# Shaping a nanobody against a Nostoc VapC toxin

The target is a VapC family toxin from a type II toxin-antitoxin system of Nostoc. The site combines a helix, the loop that follows it and neighbouring strands.

The target sequence, which may cover just one domain: MGKLPSKGRLMSNLVTDTHALIWYLEDSSRLSPAANQAFEECERGEIVIYIPTICLVEIIYLQEKGRISADMKSQLDAALIAGNSGMILANLTDQVVTTSDGATK

The starting binder, a 122-residue nanobody: QVQLVESGGGSVQPGGSLRLSCVVSGYTFSDLLIGWFRQVPGKGLEWVSGINPSSGNTYYADSVKGRFTISQDNAKNTVYLQMNSLKPEDTAMYYCAAKPYFPPDGGGRRYWGKGTQVTVSS

Backbone model:
């Protein structure tokens, strides 16, 4: 599983970070053309993009601070619902790694 | 298995109304994002409307805002699409679809009903 690539798709799963996601939802020119293409393919259901749950926490925080639009969480939910979207909220967490004193999985 | 059963399609004249229903089973209703899509034969699938049953928030494509209303009855695990002021261009097969908001296994597949036909013509 890779970060948003500059390449075309192959049965690939991608992971977004918070800034790329926000830039896509804002239709910002700061999003690279390759990342924008990946999000558009995802909305058509052609690829999957995982959204780590930390991104949701960060979006809520940035909304509360007035650093992004107050309706960004709602826009994210719309994007998750809309179209044949392949966006998936996923717990890509380090919790398994950090659950005990040096214990493994 | 998640199952979605649509009903309520039919034929109406322009300006008429129809109410579509989608009964959901095989998954906790409040954990799904549920929506309506439509397709004219030979054309792409168009998203129409969606609802998050947990929050009650509703979402609409621009082409239907002000004319269509999505709603829910949680006791019946049912989502409705009230379609008012229908136009000939609303003629399509309407599909109910559902997707887990936070899938525990990382699978992001959307589940689909078989569809119900809506025809708007004089």
């Amino acid at each position: 599983m890779g970060k948003l690539p500059s390449k075309g798709r192959l049965m690939s799963n991608l992971v977004t970070d918070t800034h790329a996601l926000i830039w896509y939802l804002e239709d910002s020119s700061r999003l690279s053309p390759a990342a924008n293409q990946a999000f558009e393919e995802c909305e058509r259901g052609e690829i999957v993009i995982y959204i780590p749950t930390i991104c949701l926490v960060e979006i809520i925080y940035l909304q509360e601070k007035g650093r992004i639009s107050a309706d960004m969480k709602s826009q994210l939910d719309a994007a998750l619902i809309a179209g044949n979207s392949g966006m998936i909220l996923a717990n890509l967490t380090d919790q398994v790694v950090t659950t005990s004193d040096g214990a493994t999985k | 298995q998640v199952q979605l059963v649509e009903s309520g399609g039919g034929s109406v004249q322009p300006g008429g109304s129809l109410r579509l229903s989608c009964v959901v089973s095989g998954y906790t209703f409040s954990d799904l994002l549920i929506g309506w899509f439509r397709q004219v034969p030979g054309k792409g699938l168009e998203w129409v409307s969606g609802i998050n049953p947990s929050s009650g928030n509703t979402y609409y494509a621009d082409s239907v805002k002000g004319r269509f209303t999505i709603s829910q009855d949680n006791a019946k695990n049912t989502v409705y699409l009230q379609m008012n002021s229908l136009k000939p261009e609303d003629t399509a097969m309407y599909y109910c679809a559902a997707k887990p908001y936070f899938p525990p296994d990382g699978g992001g597949r959307r589940y689909w009903g078989k569809g119900t036909q809506v025809t708007v013509s004089s």

All structures and binding outcomes here come from computation rather than measurement. Residues are numbered sequentially along each chain, not by an antibody scheme. Each trial modifies the parent, meaning the best design so far.

In the starting model, binder Leu33 in CDR1, Tyr59 in CDR2 and framework residues Phe37 and Trp47 cover the target's helix and loop between Ala78 and Gly83. CDR3 spans both this region and the strands.

## Around the helix and strands

Relative to the parent, is the P104N variant a tighter or a looser binder? Neither; predicted affinity is about the same. Neither proline nor asparagine at this CDR3 position holds a steady contact with the target, which may explain the indifference. The starting design remains the parent.

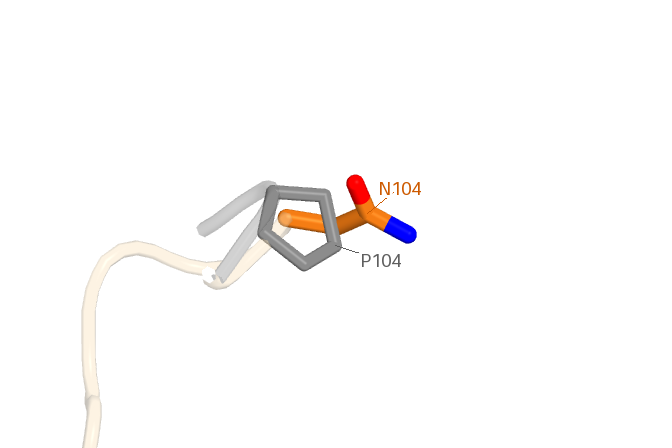
P104N is shown with the old side chain gray and the new one orange; target residues, blue in other close-ups, are too distant to be drawn. The close-ups each come from a single predicted structure, whose polar contacts are dashed; the text goes by what most predictions agree on, which may be fewer bonds.

Is G50W a gain, a loss or neutral for binding? A predicted loss. Binder Gly50 in CDR2 only grazes target Ile81, and with tryptophan the nanobody cannot be placed reliably. There is probably too little room beside the helix for an indole ring. Gly50 stays.

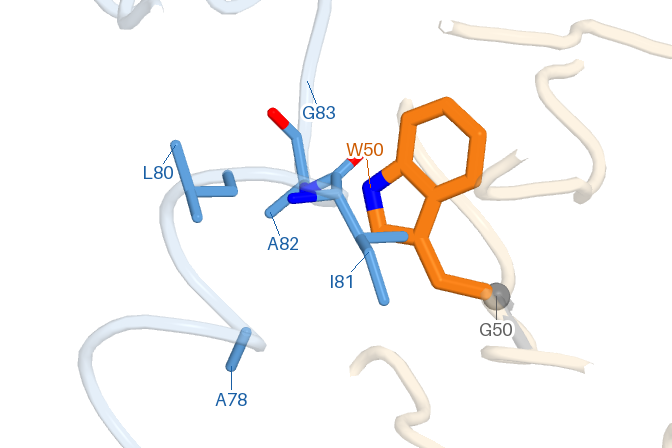
G50W is overlaid on the parent's pose, with target Ala78 and Leu80 through Gly83.

In what direction, if any, would Y101F, G106S and G108S together move binding? Downward, by prediction. In the parent's CDR3, Tyr101 hydrogen-bonds to target Lys73 and Asp77 and rests against Asp77, Leu80 and Leu89. The backbone of binder Gly106 bonds to target Tyr50, while binder Gly108 brushes target Ile88.

The variant has no dependable pose and is dropped. Removing the tyrosine hydroxyl or restricting the flexible glycines could each hurt, but this trial cannot separate them.

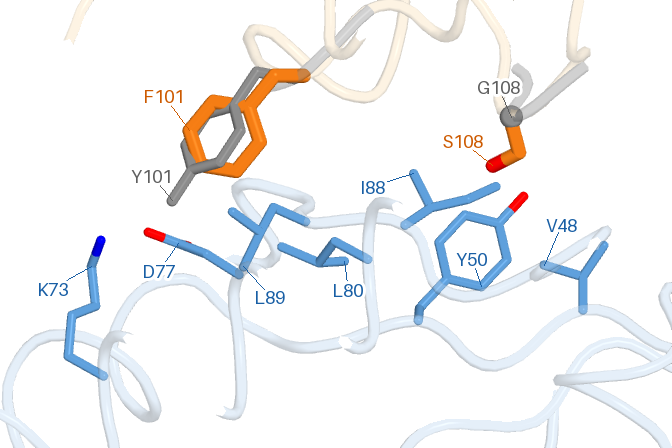
Y101F and G108S are overlaid on the parent's pose, near target Tyr50, Lys73, Asp77 and Ile88.

True or false: combining L33F, N52F and F102W would cost some binding. True, binding is predicted to fall. Binder Leu33 lies against target Leu80 and Ile81, binder Asn52 in CDR2 skims that same Ile81, and binder Phe102 in CDR3 meets target Thr53 and Leu89. Every replacement is bulkier, so crowding is plausible, though without a trustworthy pose or separate variants none can be singled out. The parent stands.

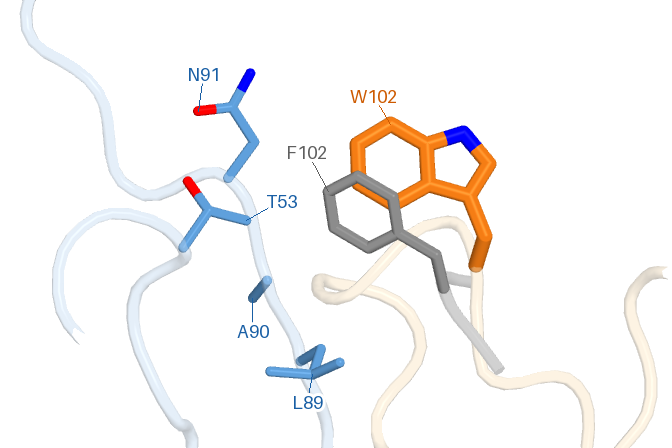
F102W is overlaid on the parent's pose, with target Thr53, Leu89, Ala90 and Asn91.

What is the binding outcome of Y59S? Impaired binding is predicted. Binder Tyr59 covers target Ala78 and Ile81 on the helix. The variant's placement is uncertain, but serine may simply be too short to reach either residue. The substitution is set aside.

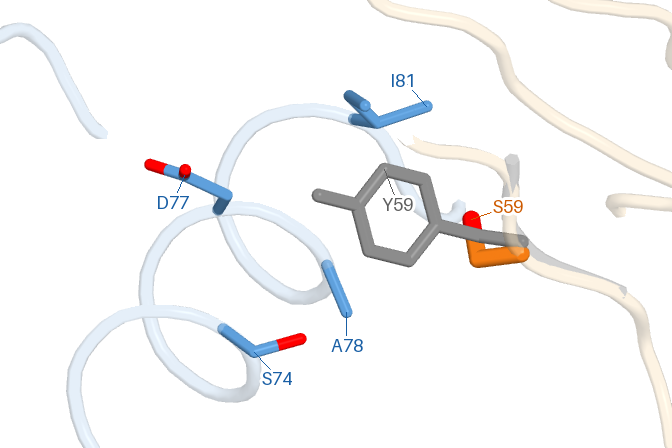
Y59S is overlaid on the parent's pose, with target Ser74, Asp77, Ala78 and Ile81.

Which direction does binding move with G50S, I51L and Y101R? Downward in the prediction, so none is kept. Binder Gly50 and Ile51 make only glancing contact with target Ile81, whereas binder Tyr101 supplies hydrogen bonds and an aromatic surface. Arginine might suit target Asp77, but it would also bring positive charge near target Lys73. No convincing pose emerges, and the cause stays unresolved.

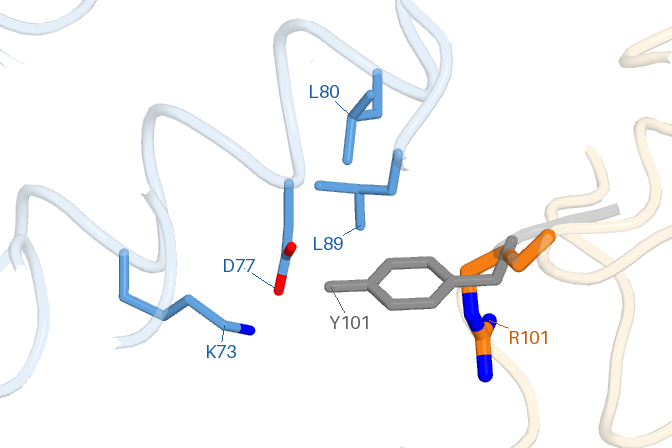
Y101R is overlaid on the parent's pose, with target Lys73, Asp77, Leu80 and Leu89.

Is the variant with K99R, P103S and P104N a tighter or a looser binder than the parent? Tighter, as modelled. In CDR3, Arg99 keeps lysine's hydrogen bonds to the backbone of target Leu80, Ser85 and Met87. Where binder Pro103 leaned on target Ile88, Ser103 forms a backbone-to-backbone hydrogen bond with target Leu89. Binder Asn104 now just reaches target Asn91, and binder Arg110 adds a bond to the backbone of target Leu80.

Unlike proline, serine has a backbone NH and more freedom to align with a strand. That could explain the gain, although the substitutions arrive together. All three pass into the new parent.

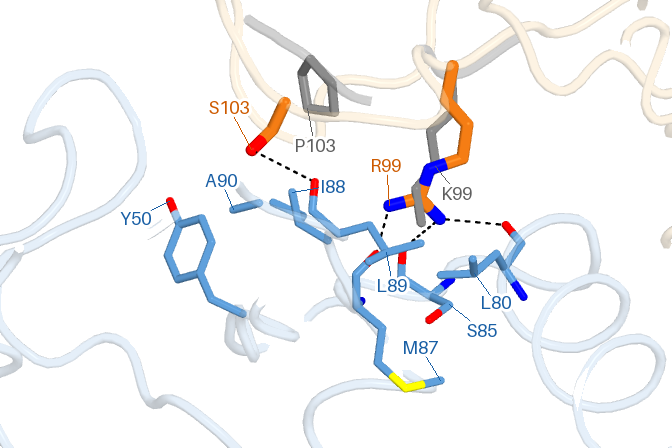
K99R and P103S are shown with target Leu80, Ser85, Met87, Ile88 and Leu89.

## The CDR3 and CDR1 contacts

Does Y101F alone count as a gain, a loss or neutral? A large predicted loss. Phenylalanine keeps the ring of binder Tyr101 but lacks the hydroxyl that bonds to target Lys73 and Asp77, and the model no longer settles on a pose. With only that group removed, these polar contacts appear central. Tyr101 stays.

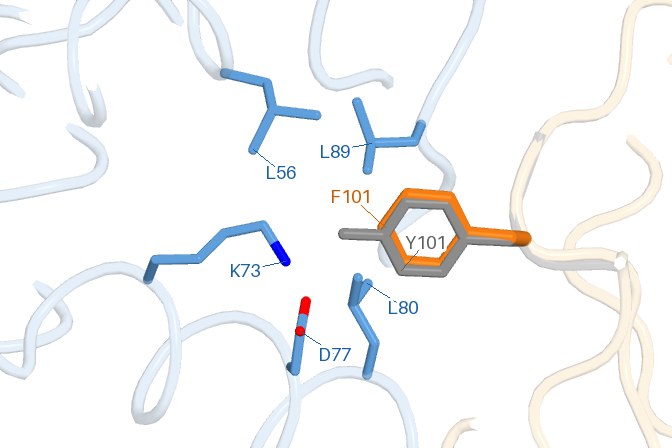
Y101F is overlaid on the parent's pose, with target Leu56, Lys73, Asp77, Leu80 and Leu89.

Which way, if at all, would G108I move binding? Sharply downward, by prediction. Binder Gly108 has only slight contact with target Ile88, yet isoleucine leaves no reliable complex. A branched side chain may not fit, or the loop may need backbone angles that favor glycine. The parent is unchanged.

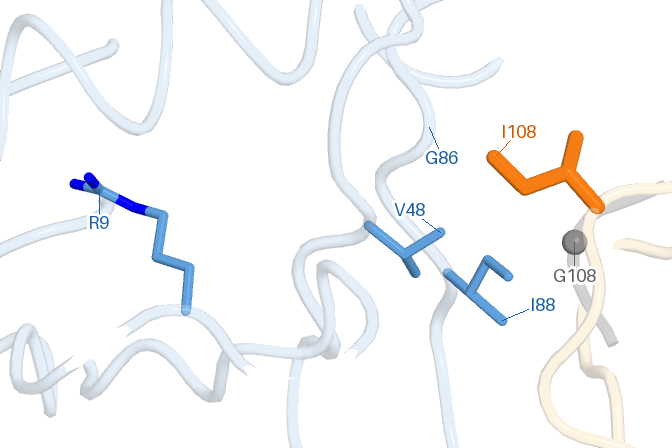
G108I is shown with target Arg9, Val48, Gly86 and Ile88.

True or false: L33R would cost the nanobody some binding. True, and the computed loss is large. Binder Leu33 sits against the hydrophobic target residues Leu80 and Ile81. The variant cannot be positioned with confidence, but burying a charge on this patch would probably be costly. Leu33 is retained.

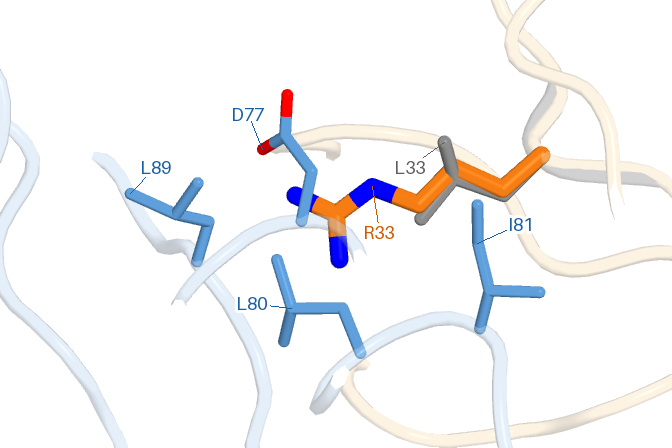
L33R is overlaid on the parent's pose, with target Asp77, Leu80, Ile81 and Leu89.

How does binding fare with Y101L? It is predicted to be severely impaired, with no credible pose. Leucine could in principle meet target Leu80 and Leu89, but it cannot replace the hydrogen bonds to target Lys73 and Asp77. Together with Y101F, this suggests that hydrophobicity alone is insufficient here. The parent keeps its tyrosine.

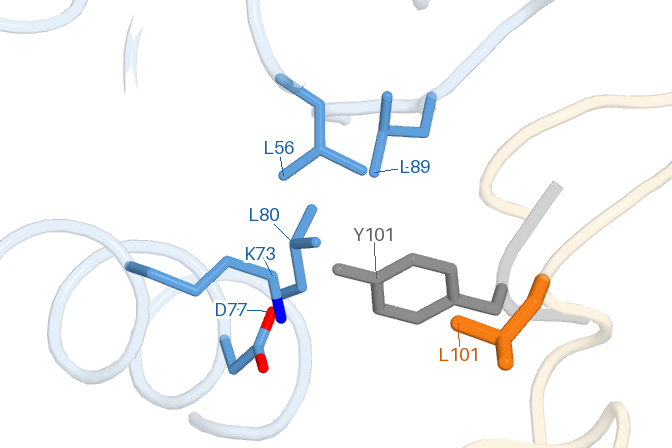
Y101L is overlaid on the parent's pose, with target Leu56, Lys73, Asp77, Leu80 and Leu89.

Where does binding move with R99K? Nowhere; the prediction stays roughly flat. Lysine bonds to the backbone of target Leu80, Ser85 and Met87 just as arginine does, and binder Trp47 picks up contact with target Gly83. The parent keeps Arg99.

This reversion suggests that K99R contributes little to the earlier gain. Since P104N alone is also about neutral, P103S is the likeliest source, possibly in cooperation with Asn104.

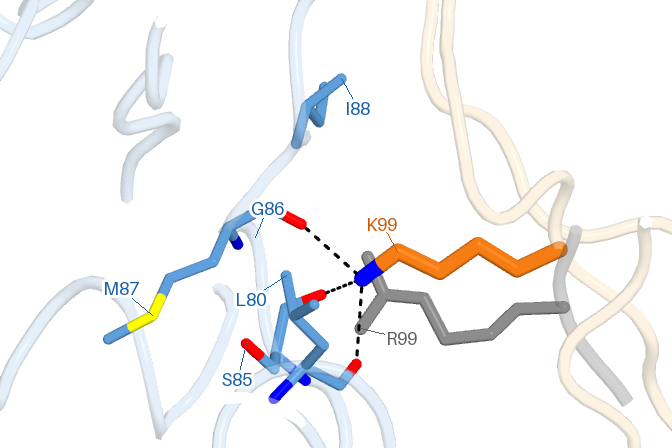
R99K is shown with target Leu80 and Ser85 through Ile88.

Compared with the parent, does R99P bind more tightly or more loosely? Far more loosely, in the prediction. Proline cannot donate the hydrogen bonds that arginine and lysine both offer the target backbone, and it may also distort CDR3. The variant has no well-defined pose to distinguish these explanations, and it is discarded.

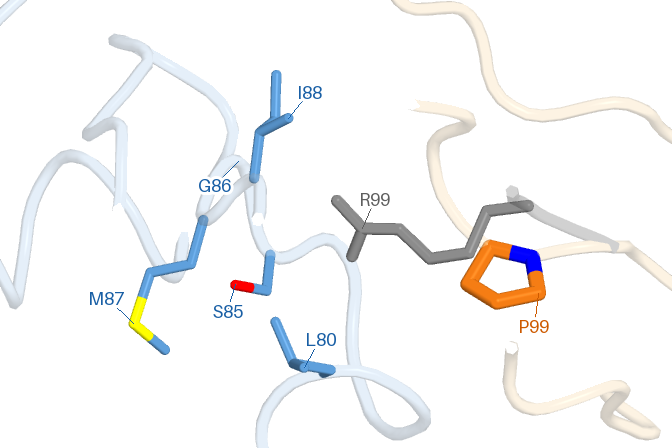
R99P is overlaid on the parent's pose, with target Leu80 and Ser85 through Ile88.

Should F102I be called a gain, a loss or neutral? A predicted gain. In the parent, Phe102 contacts target Thr53, Leu56 and Leu89. Isoleucine keeps Thr53 and Leu89 but gives up Leu56, while binder Ser103 gains a backbone-to-backbone bond with target Asn91.

A smaller hydrophobic side chain may let the loop settle along the strand. That would fit the decline of the variant containing the larger F102W, though other substitutions cloud that comparison. Ile102 joins the parent.

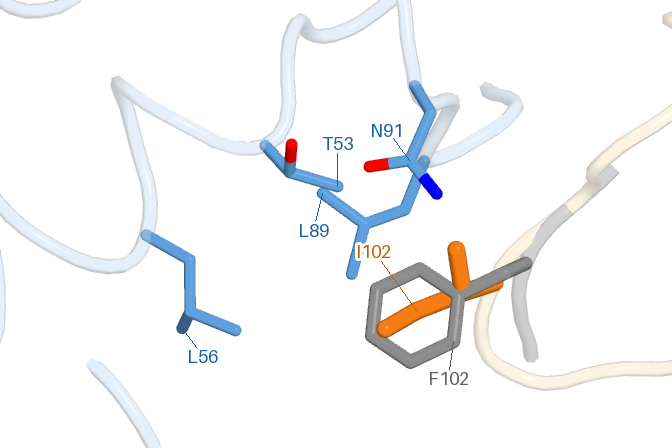
F102I is shown with target Thr53, Leu56, Leu89 and Asn91.

## CDR2 along the helix

In what direction, if any, would Y59N shift binding? Upward, as computed. Binder Tyr59 lies across target Asp77, Ala78 and Ile81. Asparagine still touches Ala78 and Ile81 and adds a hydrogen bond to the Ala78 backbone. Nearby, binder Ser55 gains a bond to target Asp77, and binder Asn57 meets target Ser74.

Some contacts disappear: binder Leu33 leaves target Ile81, binder Tyr101 stops resting against target Asp77, and binder Arg110 loses its bond to target Leu80. Asparagine may let CDR2 sit closer to the helix while retaining reach that serine lacks, although Y59S comes from a different parent. Asn59 is carried forward.

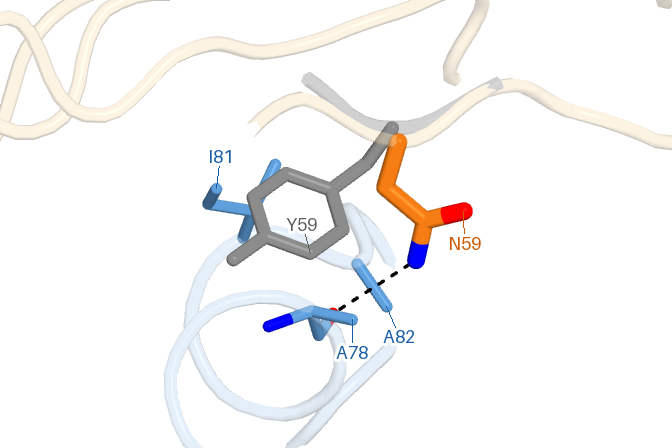
Y59N is shown with the old binder overlaid on the new pose, beside target Ala78, Ile81 and Ala82.

True or false: N57M would give up some binding. True, predicted binding drops. Binder Asn57 touches target Ser74 and Asp77 and hydrogen-bonds to the latter. Methionine spreads over target Ser74, Asp77, Ala78 and Ile81 but loses that bond.

Binder Leu33 regains target Ile81, yet binder Asn52 loses its bond to target Asp77, and binder Trp47 and Asn59 lose packing against target Ile81 and Ala78, respectively. The added surface apparently does not repay the disruption around the aspartate. Asn57 stays.

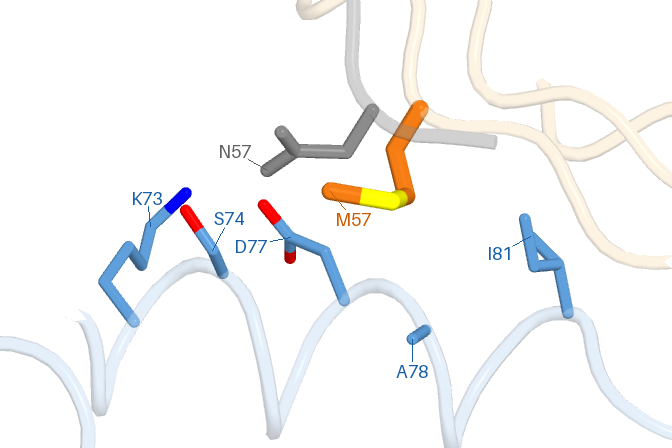
N57M is shown with target Lys73, Ser74, Asp77, Ala78 and Ile81.

## The whole interface

The best design carries Y59N, K99R, F102I, P103S and P104N. It is predicted to bind far better than the start, with moderate confidence in the modelled interface.

Its sequence: QVQLVESGGGSVQPGGSLRLSCVVSGYTFSDLLIGWFRQVPGKGLEWVSGINPSSGNTNYADSVKGRFTISQDNAKNTVYLQMNSLKPEDTAMYYCAARPYISNDGGGRRYWGKGTQVTVSS

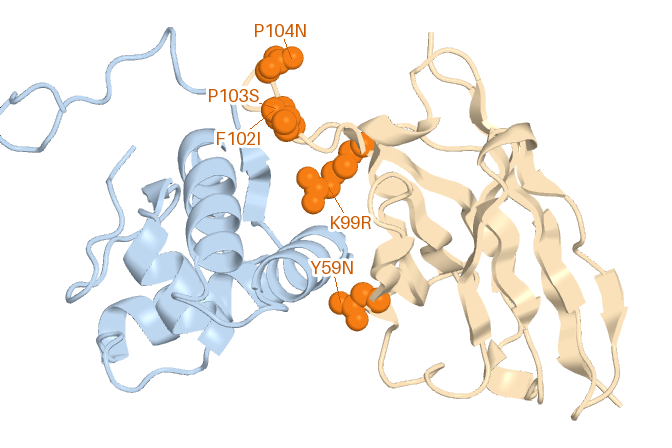
The final complex is shown with the target pale blue, the binder pale orange and side chains that differ from the start as orange spheres.

Along the target's helix, the predictions favor hydrogen-bonding partners: binder Tyr101 for target Lys73 and Asp77, binder Asn52, Ser55 and Asn57 around that same aspartate, and binder Asn59 for the backbone of target Ala78. Target Leu80 through Gly83 suit hydrophobic cover from binder Leu33, Phe37 and Trp47, with backbone bonds supplied by binder Arg110 and either arginine or lysine at position 99.

Along the strands, the predictions favor a compact hydrophobic residue at binder position 102, a residue at 103 whose backbone can pair with target Leu89 and Asn91, and glycine left at binder position 108. They argue against charge at binder position 33, bulk at 50, methionine at 57, serine at 59, proline at 99 and loss of the tyrosine hydroxyl at 101.